The surface of bacterial thioredoxin covered by this nanobody consists mostly of loops. It includes the tryptophan beside the active-site cysteines, a stretch of backbone available for hydrogen bonding, and several charged side chains.

Target sequence: MSVPHLTTADYEQKVGDYKKVDKWTFKGERPCLVDFYTTWCVYCKNLNPILDDLKKEFAGKVDFYKVDLDKEPKLEEAYNIRTVPTLLLCRADGSYKQMLGTVSKLELKKIIEKELL

Starting nanobody: QVQLQESGGGLVQAGGSLRLSCAASGSIISNSPVGWYRQAPGKQRELVAVIDSGGHAVADSVKGRFTISRDNAKNTVYLQMDSLRPEDTAVYYCNAIVPSPGNERYWGQGTQVTVSS

The predicted pose of the binder on its target:
């Protein structure tokens, strides 16, 4: 099953209040990874099968989501997204980390294990 | 650092044509993906055309009327807009994704297109 897409409203329900990133209450049941992408970015397209694999490998441990920046500009602004793809690694304690998503599957798996688990 | 400057906007009657230019300075964008967006008052930003090394496409709403192209010698991307309609009225922006070093997105300041009936 492919990684689900979030609208801004979905994001607020499943991840957290984007309007209060400095005073953020995480809404998820478990840590998550959010992929901010555009449909026409080559590196974003290359990341898709990697995220589909990792979603399966981390089922029950890490939730995976995608946000289309062309449809969700409020999230782009809130997180000051300047690069694509950008990954947001959200921990259950409400902290998060932003990173550039141009990484191999093996590297991203290690990052998820280190930062989210 | 890349700077993008849009030009070619203006007032035109319905059925008319305009050619928008997105000129880049500070770096060569000949292999960089470039998208044209538009934003009408009170509406969300909308992707209307893209071009990259693998080809080009336009949104369904402008198919058959808009054409995107590039002139690498001038480091410029064009949006040819034909058969213009009042609903095409918007500020038009170009956006480039520059792969090196960090897949960073650069925006122009926009050019106004106004289509009168």
């Amino acid at each position: 099953m492919s990684v689900p897409h979030l609208t801004t409203a979905d994001y607020e329900q499943k991840v957290g209040d984007y309007k209060k990133v400095d005073k953020w209450t995480f809404k998820g049941e478990r840590p998550c990874l959010v992929d901010f992408y555009t449909t026409w970015c080559v590196y974003c397209k290359n990341l898709n099968p990697i995220l589909d694999d990792l979603k399966k490998e981390f089922a029950g441990k890490v939730d995976f989501y995608k946000v289309d920046l062309d449809k969700e500009p409020k999230l782009e602004e809130a997180y000051n997204i300047r690069t694509v793809p950008t990954l947001l690694l959200c921990r259950a304690d409400g902290s998060y980390k932003q990173m550039l998503g141009t990484v191999s599957k093996l590297e991203l798996k290690k990052i998820i294990e280190k930062e989210l688990l | 650092q890349v700077q993008l400057q849009e030009s070619g906007g203006g007032l035109v009657q319905a059925g008319g044509s305009l050619r928008l230019s997105c000129a880049a300075s500070g770096s060569i964008i000949s292999n960089s993906p470039v998208g044209w967006y538009r934003q009408a008052p009170g509406k969300q930003r909308e992707l209307v055309a893209v071009i990259d090394s693998g080809g080009h496409a336009v949104a369904d709403s402008v198919k058959g009327r808009f054409t995107i192209s590039r002139d690498n010698a001038k480091n410029t991307v064009y949006l040819q807009m034909d058969s213009l309609r009042p609903e095409d009225t918007a500020v038009y922006y170009c956006n480039a994704i520059v792969p090196s070093p960090g897949n960073e997105r650069y925006w122009g300041q926009g050019t106004q297109v106004t289509v009168s009936s």

Nothing here has been measured: both the structures and the effects of each swap are computed predictions. Numbering runs sequentially along each chain, without an antibody scheme.

At the start, binder Pro33, Tyr37, Leu47, Val50, Asn95 and Ile97 surround target Trp40. In the binder's CDR3 loop, Asn103 and Arg105 pair with the target's backbone, while framework Arg45 forms a salt bridge with target Glu76. Each design alters the parent, meaning the best binder so far, and is compared with it.

The first design is p.Val34Leu/p.Arg105Asp. Val34 only grazes target Trp40, whereas Arg105 forms salt bridges with target Asp70 and Glu76, pairs with the backbone of Arg82 and rests on Val84. Computed binding goes down sharply, and no reliable pose emerges. Placing a carboxylate beside acidic partners probably turns attraction into repulsion, although Leu34 may contribute.

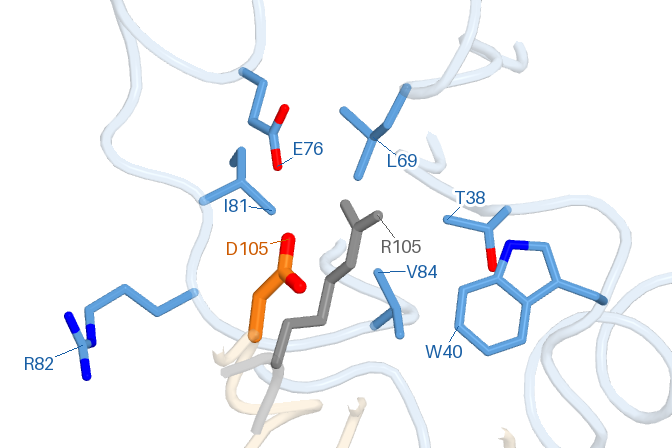
Swap p.Arg105Asp, laid onto the parent's pose near target Glu76, Arg82 and Val84, with the old side chain gray, the new one orange and target residues blue. Only one of the repeated predictions is pictured each time, with dashes for its possible hydrogen bonds; some don't hold up in repeat predictions, and the text doesn't count them.

In p.Gly35Arg/p.Asn103Asp, the glycine lies at the edge of target Trp40, and the asparagine touches target Tyr43 and hydrogen-bonds to the Val84 backbone. This is a far poorer predicted binder, with no dependable placement. Arginine may not fit in glycine's space, and aspartate lacks asparagine's side-chain hydrogen-bond donor.

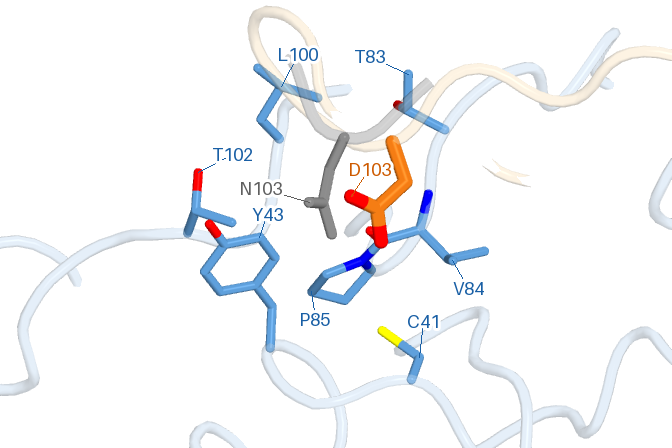
Swap p.Asn103Asp near target Tyr43, Thr83 and Val84.

Design p.Val50Thr/p.Gly102Leu replaces a valine lying against target Trp40 and a glycine skimming target Thr83 and Leu100. Computed binding is essentially unchanged, so the parent stays. The contacts persist too, presumably because threonine matches valine's shape and leucine finds room without packing closely.

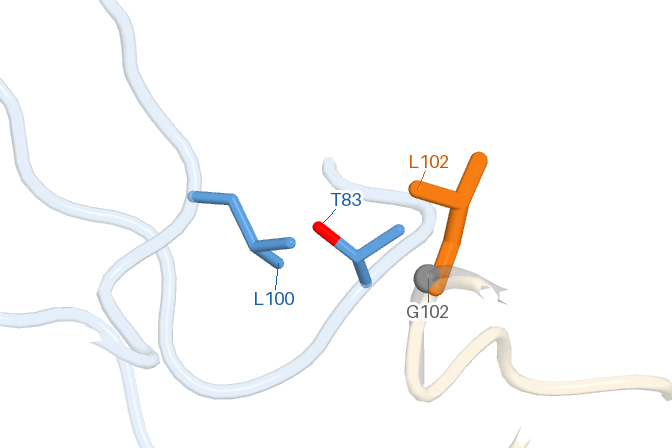
Swap p.Gly102Leu beside target Thr83 and Leu100.

Next, p.Pro33Leu/p.Asp52Pro changes a CDR1 proline resting on target Trp40 and a CDR2 aspartate just reaching target Val42. The design is predicted to bind more tightly and becomes the parent. Leu33 contacts target Trp40, Cys41 and Tyr43, while Pro52 brushes that tryptophan. Wider nonpolar coverage, the removal of a charge from this hydrophobic patch, or both could explain the gain.

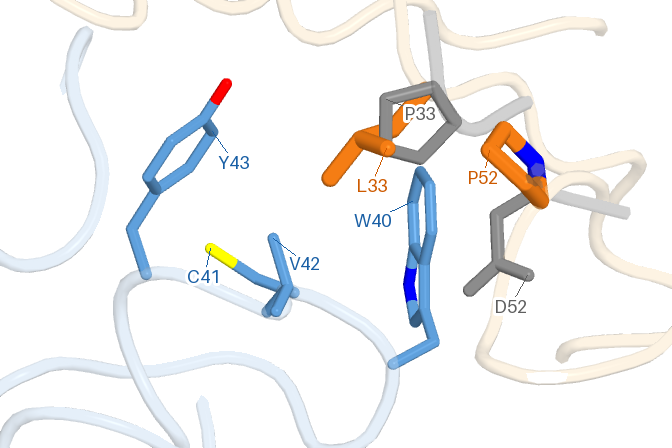
Swaps p.Pro33Leu/p.Asp52Pro with target Trp40, Cys41, Val42 and Tyr43.

Both residues replaced in p.Gly35Phe/p.Val50Thr face target Trp40, the glycine loosely and the valine closely. The modelled interface deteriorates severely, leaving no trustworthy pose. Because Thr50 was tolerated earlier, suspicion falls on Phe35, which, like arginine, may be too bulky here.

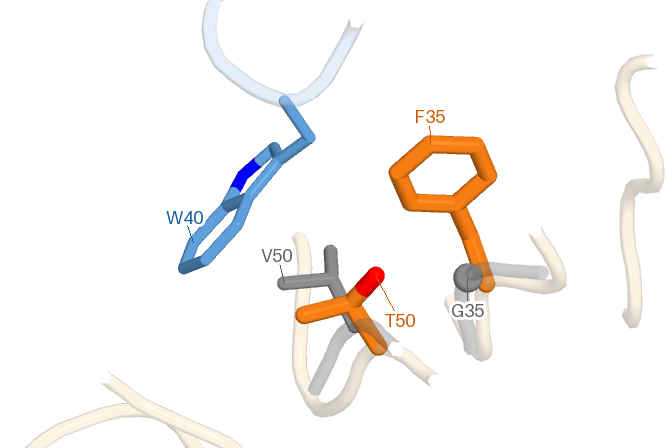
Swaps p.Gly35Phe/p.Val50Thr around target Trp40.

In p.Ser53Gly/p.Asn95Gly, the serine has no lasting target contact, and the asparagine now only grazes target Trp40. The pair is computed to be highly unfavorable, and the binder cannot be placed reliably. Such sparse contacts do not explain the loss; the glycines may loosen the binder's own structure.

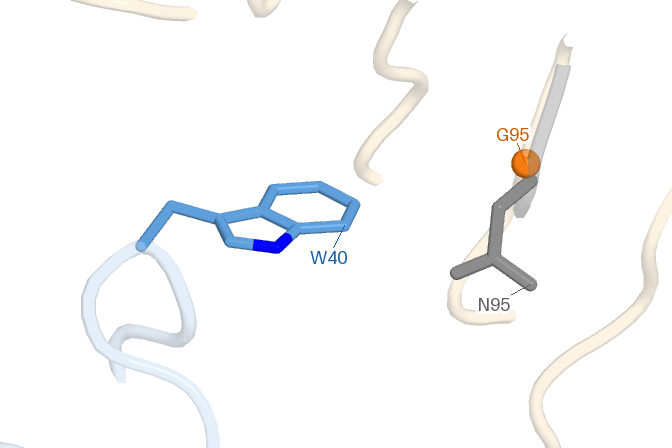
Swap p.Asn95Gly near target Trp40.

Design p.Gly55Ala/p.Glu104Arg alters a glycine with no steady partner on the target and a glutamate lightly touching target Arg82 and Thr83. Computed binding goes up, and both swaps are carried forward. Ala55 still makes no steady contact, while Arg104 lies against target Arg82 despite their like charges. Arginines can stack, which might offset the repulsion, but the contacts give no clear explanation.

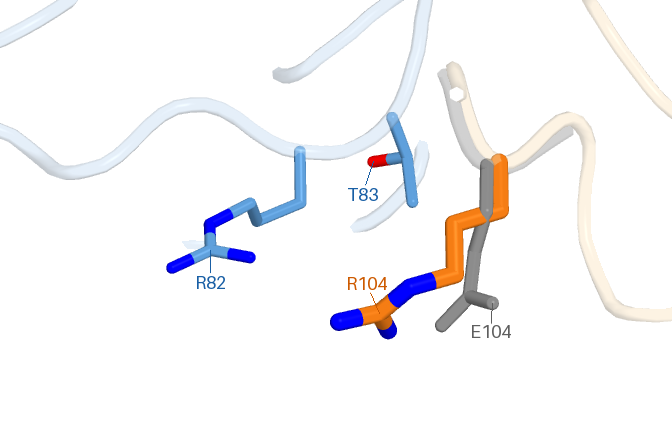
Swap p.Glu104Arg beside target Arg82 and Thr83.

With p.Leu33Val/p.Ile97Glu, both outgoing residues contact target Trp40, Cys41 and Tyr43, and the isoleucine also reaches target Val84. The result is a better predicted binder and the new parent. The pose shifts: Val33 keeps only target Trp40, and Glu97 packs against and hydrogen-bonds to target Thr38. Binder Pro52 and Ala57 settle onto the tryptophan as binder Tyr37 leaves it. Target Tyr43 loses its contact with binder Pro99 but gains a backbone hydrogen bond from binder Ser100. The benefit plausibly comes from this whole rearrangement and cannot be assigned to either swap.

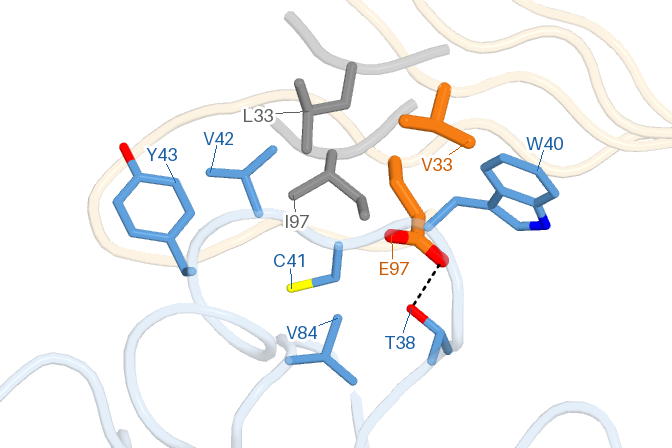
Swaps p.Leu33Val/p.Ile97Glu with target Thr38, Trp40, Cys41 and Tyr43.

In p.Val33Ile/p.Gly102Tyr, the valine sits on target Trp40, and the glycine skims target Tyr43, Thr83, Val84, Pro85, Leu100 and Thr102. This design is predicted to bind more weakly. Yet Ile33 keeps the tryptophan, Tyr102 presses on target Thr83 and Leu100, binder Asn103 reaches target Cys41, and binder Arg105 gains a salt bridge to target Asp70. The contacts do not account for the decline, and show that added contact need not help.

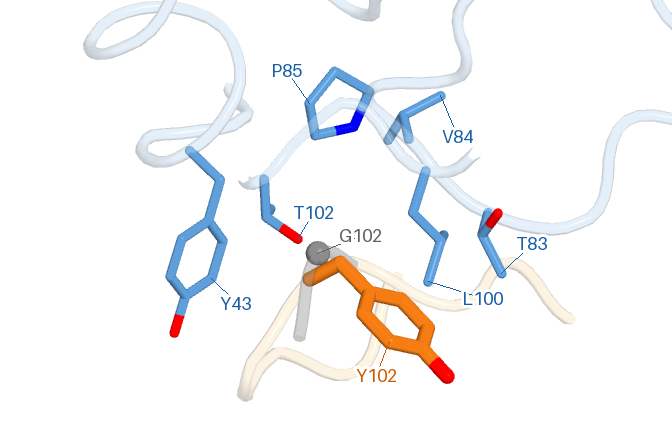
Swap p.Gly102Tyr among target Tyr43, Thr83 and Leu100.

Design p.Glu97His/p.Asn103Thr replaces the glutamate bonded to target Thr38 and the asparagine whose backbone pairs with target Val84. Computed binding goes down steeply, with no credible pose. Histidine may fail to reproduce the glutamate's hydrogen bond, or branched threonine may distort the paired backbone.

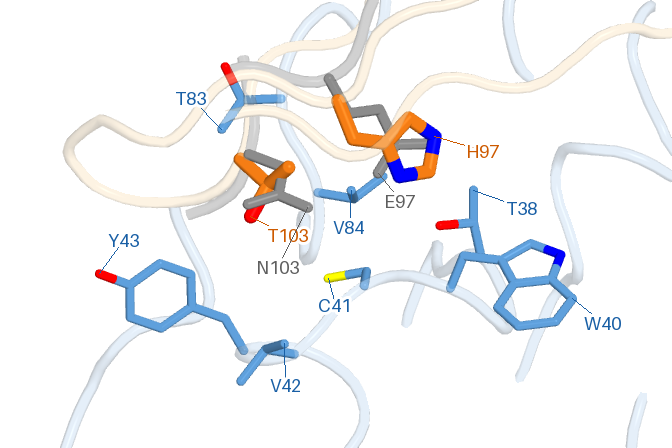
Swaps p.Glu97His/p.Asn103Thr near target Thr38, Tyr43 and Val84.

The swaps p.Val50Thr/p.Gly102Thr again change the valine on target Trp40 and the glycine near target Thr83 and Leu100. They are computed to be strongly unfavorable, and no convincing complex forms. Thr50 and Leu102 were tolerated together in the starting binder, so the shifted pose may be less forgiving, or threonine may suit the CDR3 loop poorly.

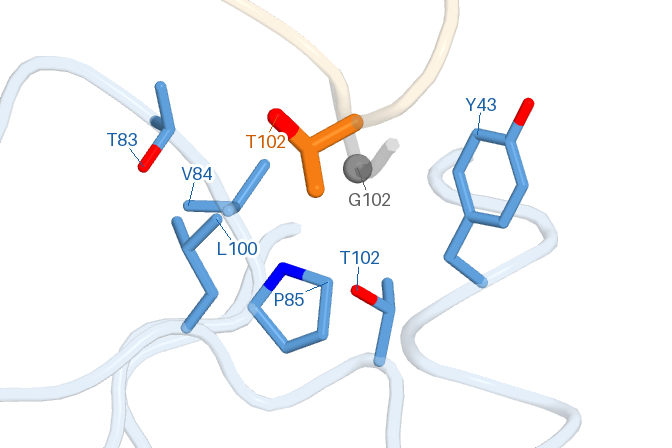
Swap p.Gly102Thr near target Thr83, Val84 and Leu100.

In p.Pro101Arg/p.Gly102Ser, both original residues lightly touch target Tyr43, Thr83, Leu100 and Thr102. The design is a much poorer predicted binder. Arg101 makes a backbone hydrogen bond to target Thr102, but binder Ala57 leaves target Trp40, and binder Gln44 trades its hydrogen bond to target Lys71 for packing on target Lys74. The proline and glycine may matter chiefly for shaping the loop.

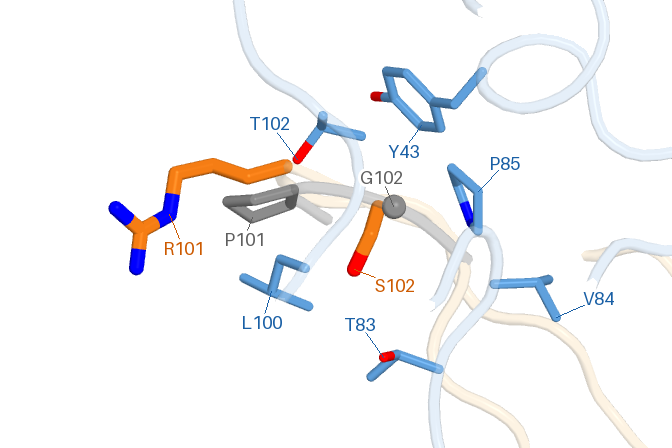
Swaps p.Pro101Arg/p.Gly102Ser with target Tyr43, Leu100 and Thr102.

Design p.Asn103Leu/p.Arg105Tyr changes the residues paired with the backbone of target Val84 and Arg82; the arginine also bridges to target Glu76. The modelled interface deteriorates drastically, and the pose becomes uncertain. Tyrosine cannot supply the salt bridge, and either new side chain could disturb the backbone pairing.

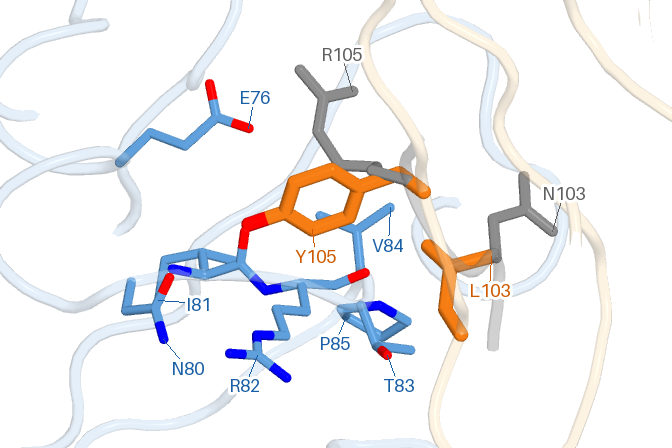
Swaps p.Asn103Leu/p.Arg105Tyr, laid onto the parent's pose near target Glu76, Arg82 and Val84.

With p.Glu97Ile/p.Pro101Ile, isoleucines replace the glutamate on target Thr38 and the proline skimming target Tyr43 and Leu100. The design is predicted to bind far more weakly and has no reliable pose. Ile97 served in earlier parents, so the likely cause is the lost proline or a dependence on Glu97 that arose with the shifted pose.

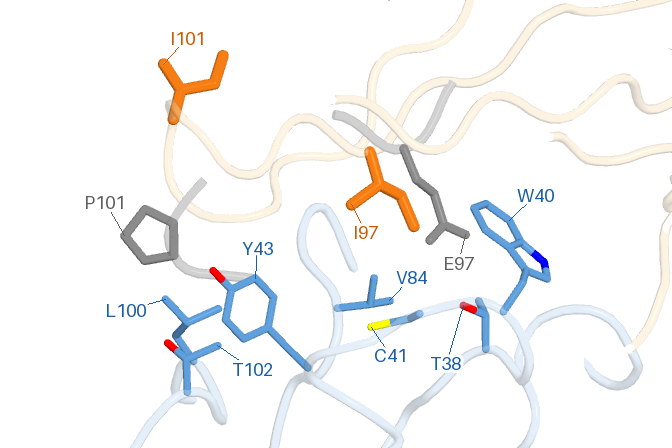
Swaps p.Glu97Ile/p.Pro101Ile near target Thr38, Tyr43 and Leu100.

In p.Gly102Ile/p.Arg105Lys, the glycine lies loosely by target Thr83, while the arginine engages target Glu76, Arg82 and Val84. Computed binding goes down greatly, leaving the placement unresolved. Keeping the positive charge is not enough in this pair: lysine may miss arginine's reach, or isoleucine may strain the loop.

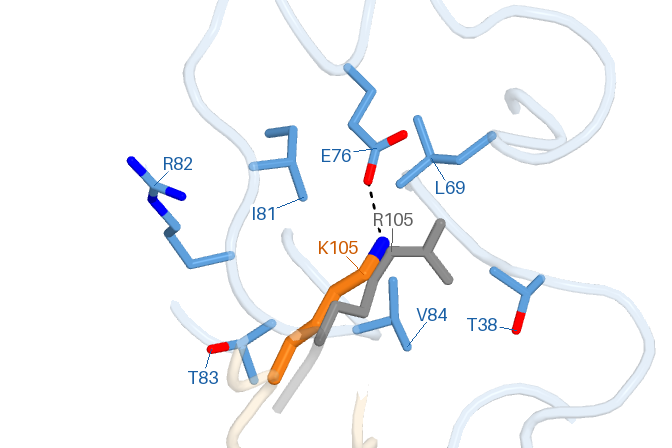
Swap p.Arg105Lys with target Glu76, Arg82 and Val84.

Design p.Gly102Asn/p.Arg104Gln replaces the same glycine and the arginine close to target Arg82. It is computed to be very unfavorable, despite removing a like-charge encounter. Gln104 rests on target Thr83 and Asn102 makes only glancing contacts, while binder Val33, Glu97 and Ser100 lose contacts with target Trp40, Thr38 and Tyr43, respectively. These losses suggest a wider disturbance that new contacts from binder Asn103 and Arg105 do not offset.

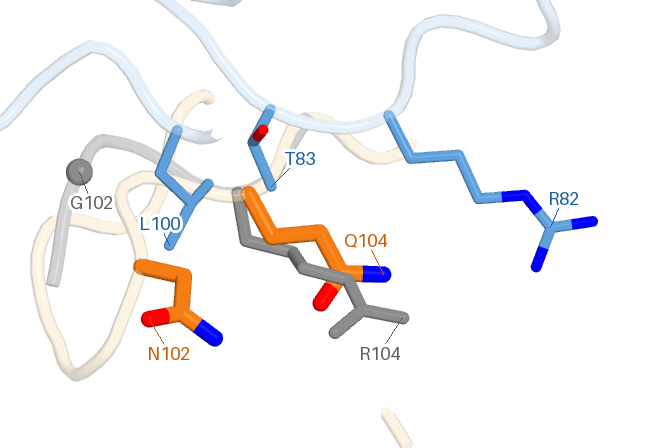
Swaps p.Gly102Asn/p.Arg104Gln, with the parent laid onto the new pose, near target Arg82, Thr83 and Leu100.

In p.Pro52Arg/p.Asn103Asp, the proline lies on target Trp40 and the asparagine pairs with target Val84. This is a far poorer predicted binder. Both contacts survive, however, while Asp103 reaches target Tyr43 and binder Ala55 meets the tryptophan. The contacts leave the loss unexplained, though burying new charges against nonpolar surface may be costly.

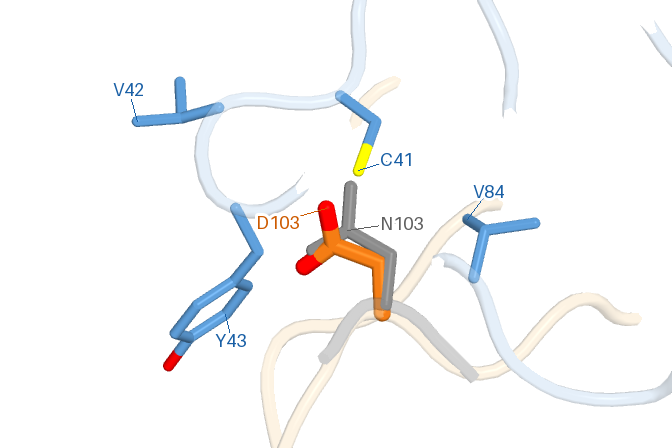
Swap p.Asn103Asp beside target Cys41, Tyr43 and Val84.

The best design overall is p.Pro33Val/p.Asp52Pro/p.Gly55Ala/p.Ile97Glu/p.Glu104Arg. It is a far better predicted binder than the starting nanobody, although its interface is modelled with only moderate confidence.

Final sequence: QVQLQESGGGLVQAGGSLRLSCAASGSIISNSVVGWYRQAPGKQRELVAVIPSGAHAVADSVKGRFTISRDNAKNTVYLQMDSLRPEDTAVYYCNAEVPSPGNRRYWGQGTQVTVSS

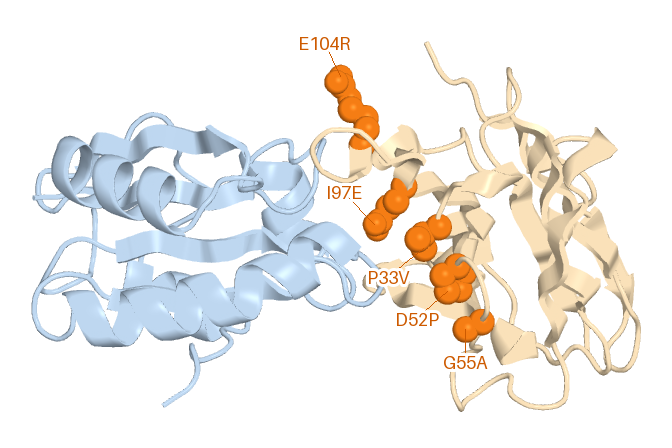
The final complex, with the target pale blue, the binder pale orange and side chains that differ from the start as orange spheres.

For this target, the predictions favor compact nonpolar side chains around target Trp40, supplied by binder Val33, Val50, Pro52 and Ala57. In CDR3, they favor Glu97 as a hydrogen-bond partner for target Thr38, Asn103 paired with the backbone of target Val84, and Arg105 both pairing with target Arg82 and bridging to target Glu76. Binder Ser100 adds a backbone bond to target Tyr43, and framework Tyr37, Gln44 and Arg45 provide polar contacts to target Asp70, Lys71 and Glu76, respectively.

The predictions disfavor bulk at binder position 35, replacement of Asn103 or Arg105, glycines at 53 and 95 together, and, in the final pose, changes to Pro101 or Gly102. Because the swaps come in pairs, each single-position preference remains an inference, but together they suggest that residues making little contact can matter greatly by preserving the binder's shape.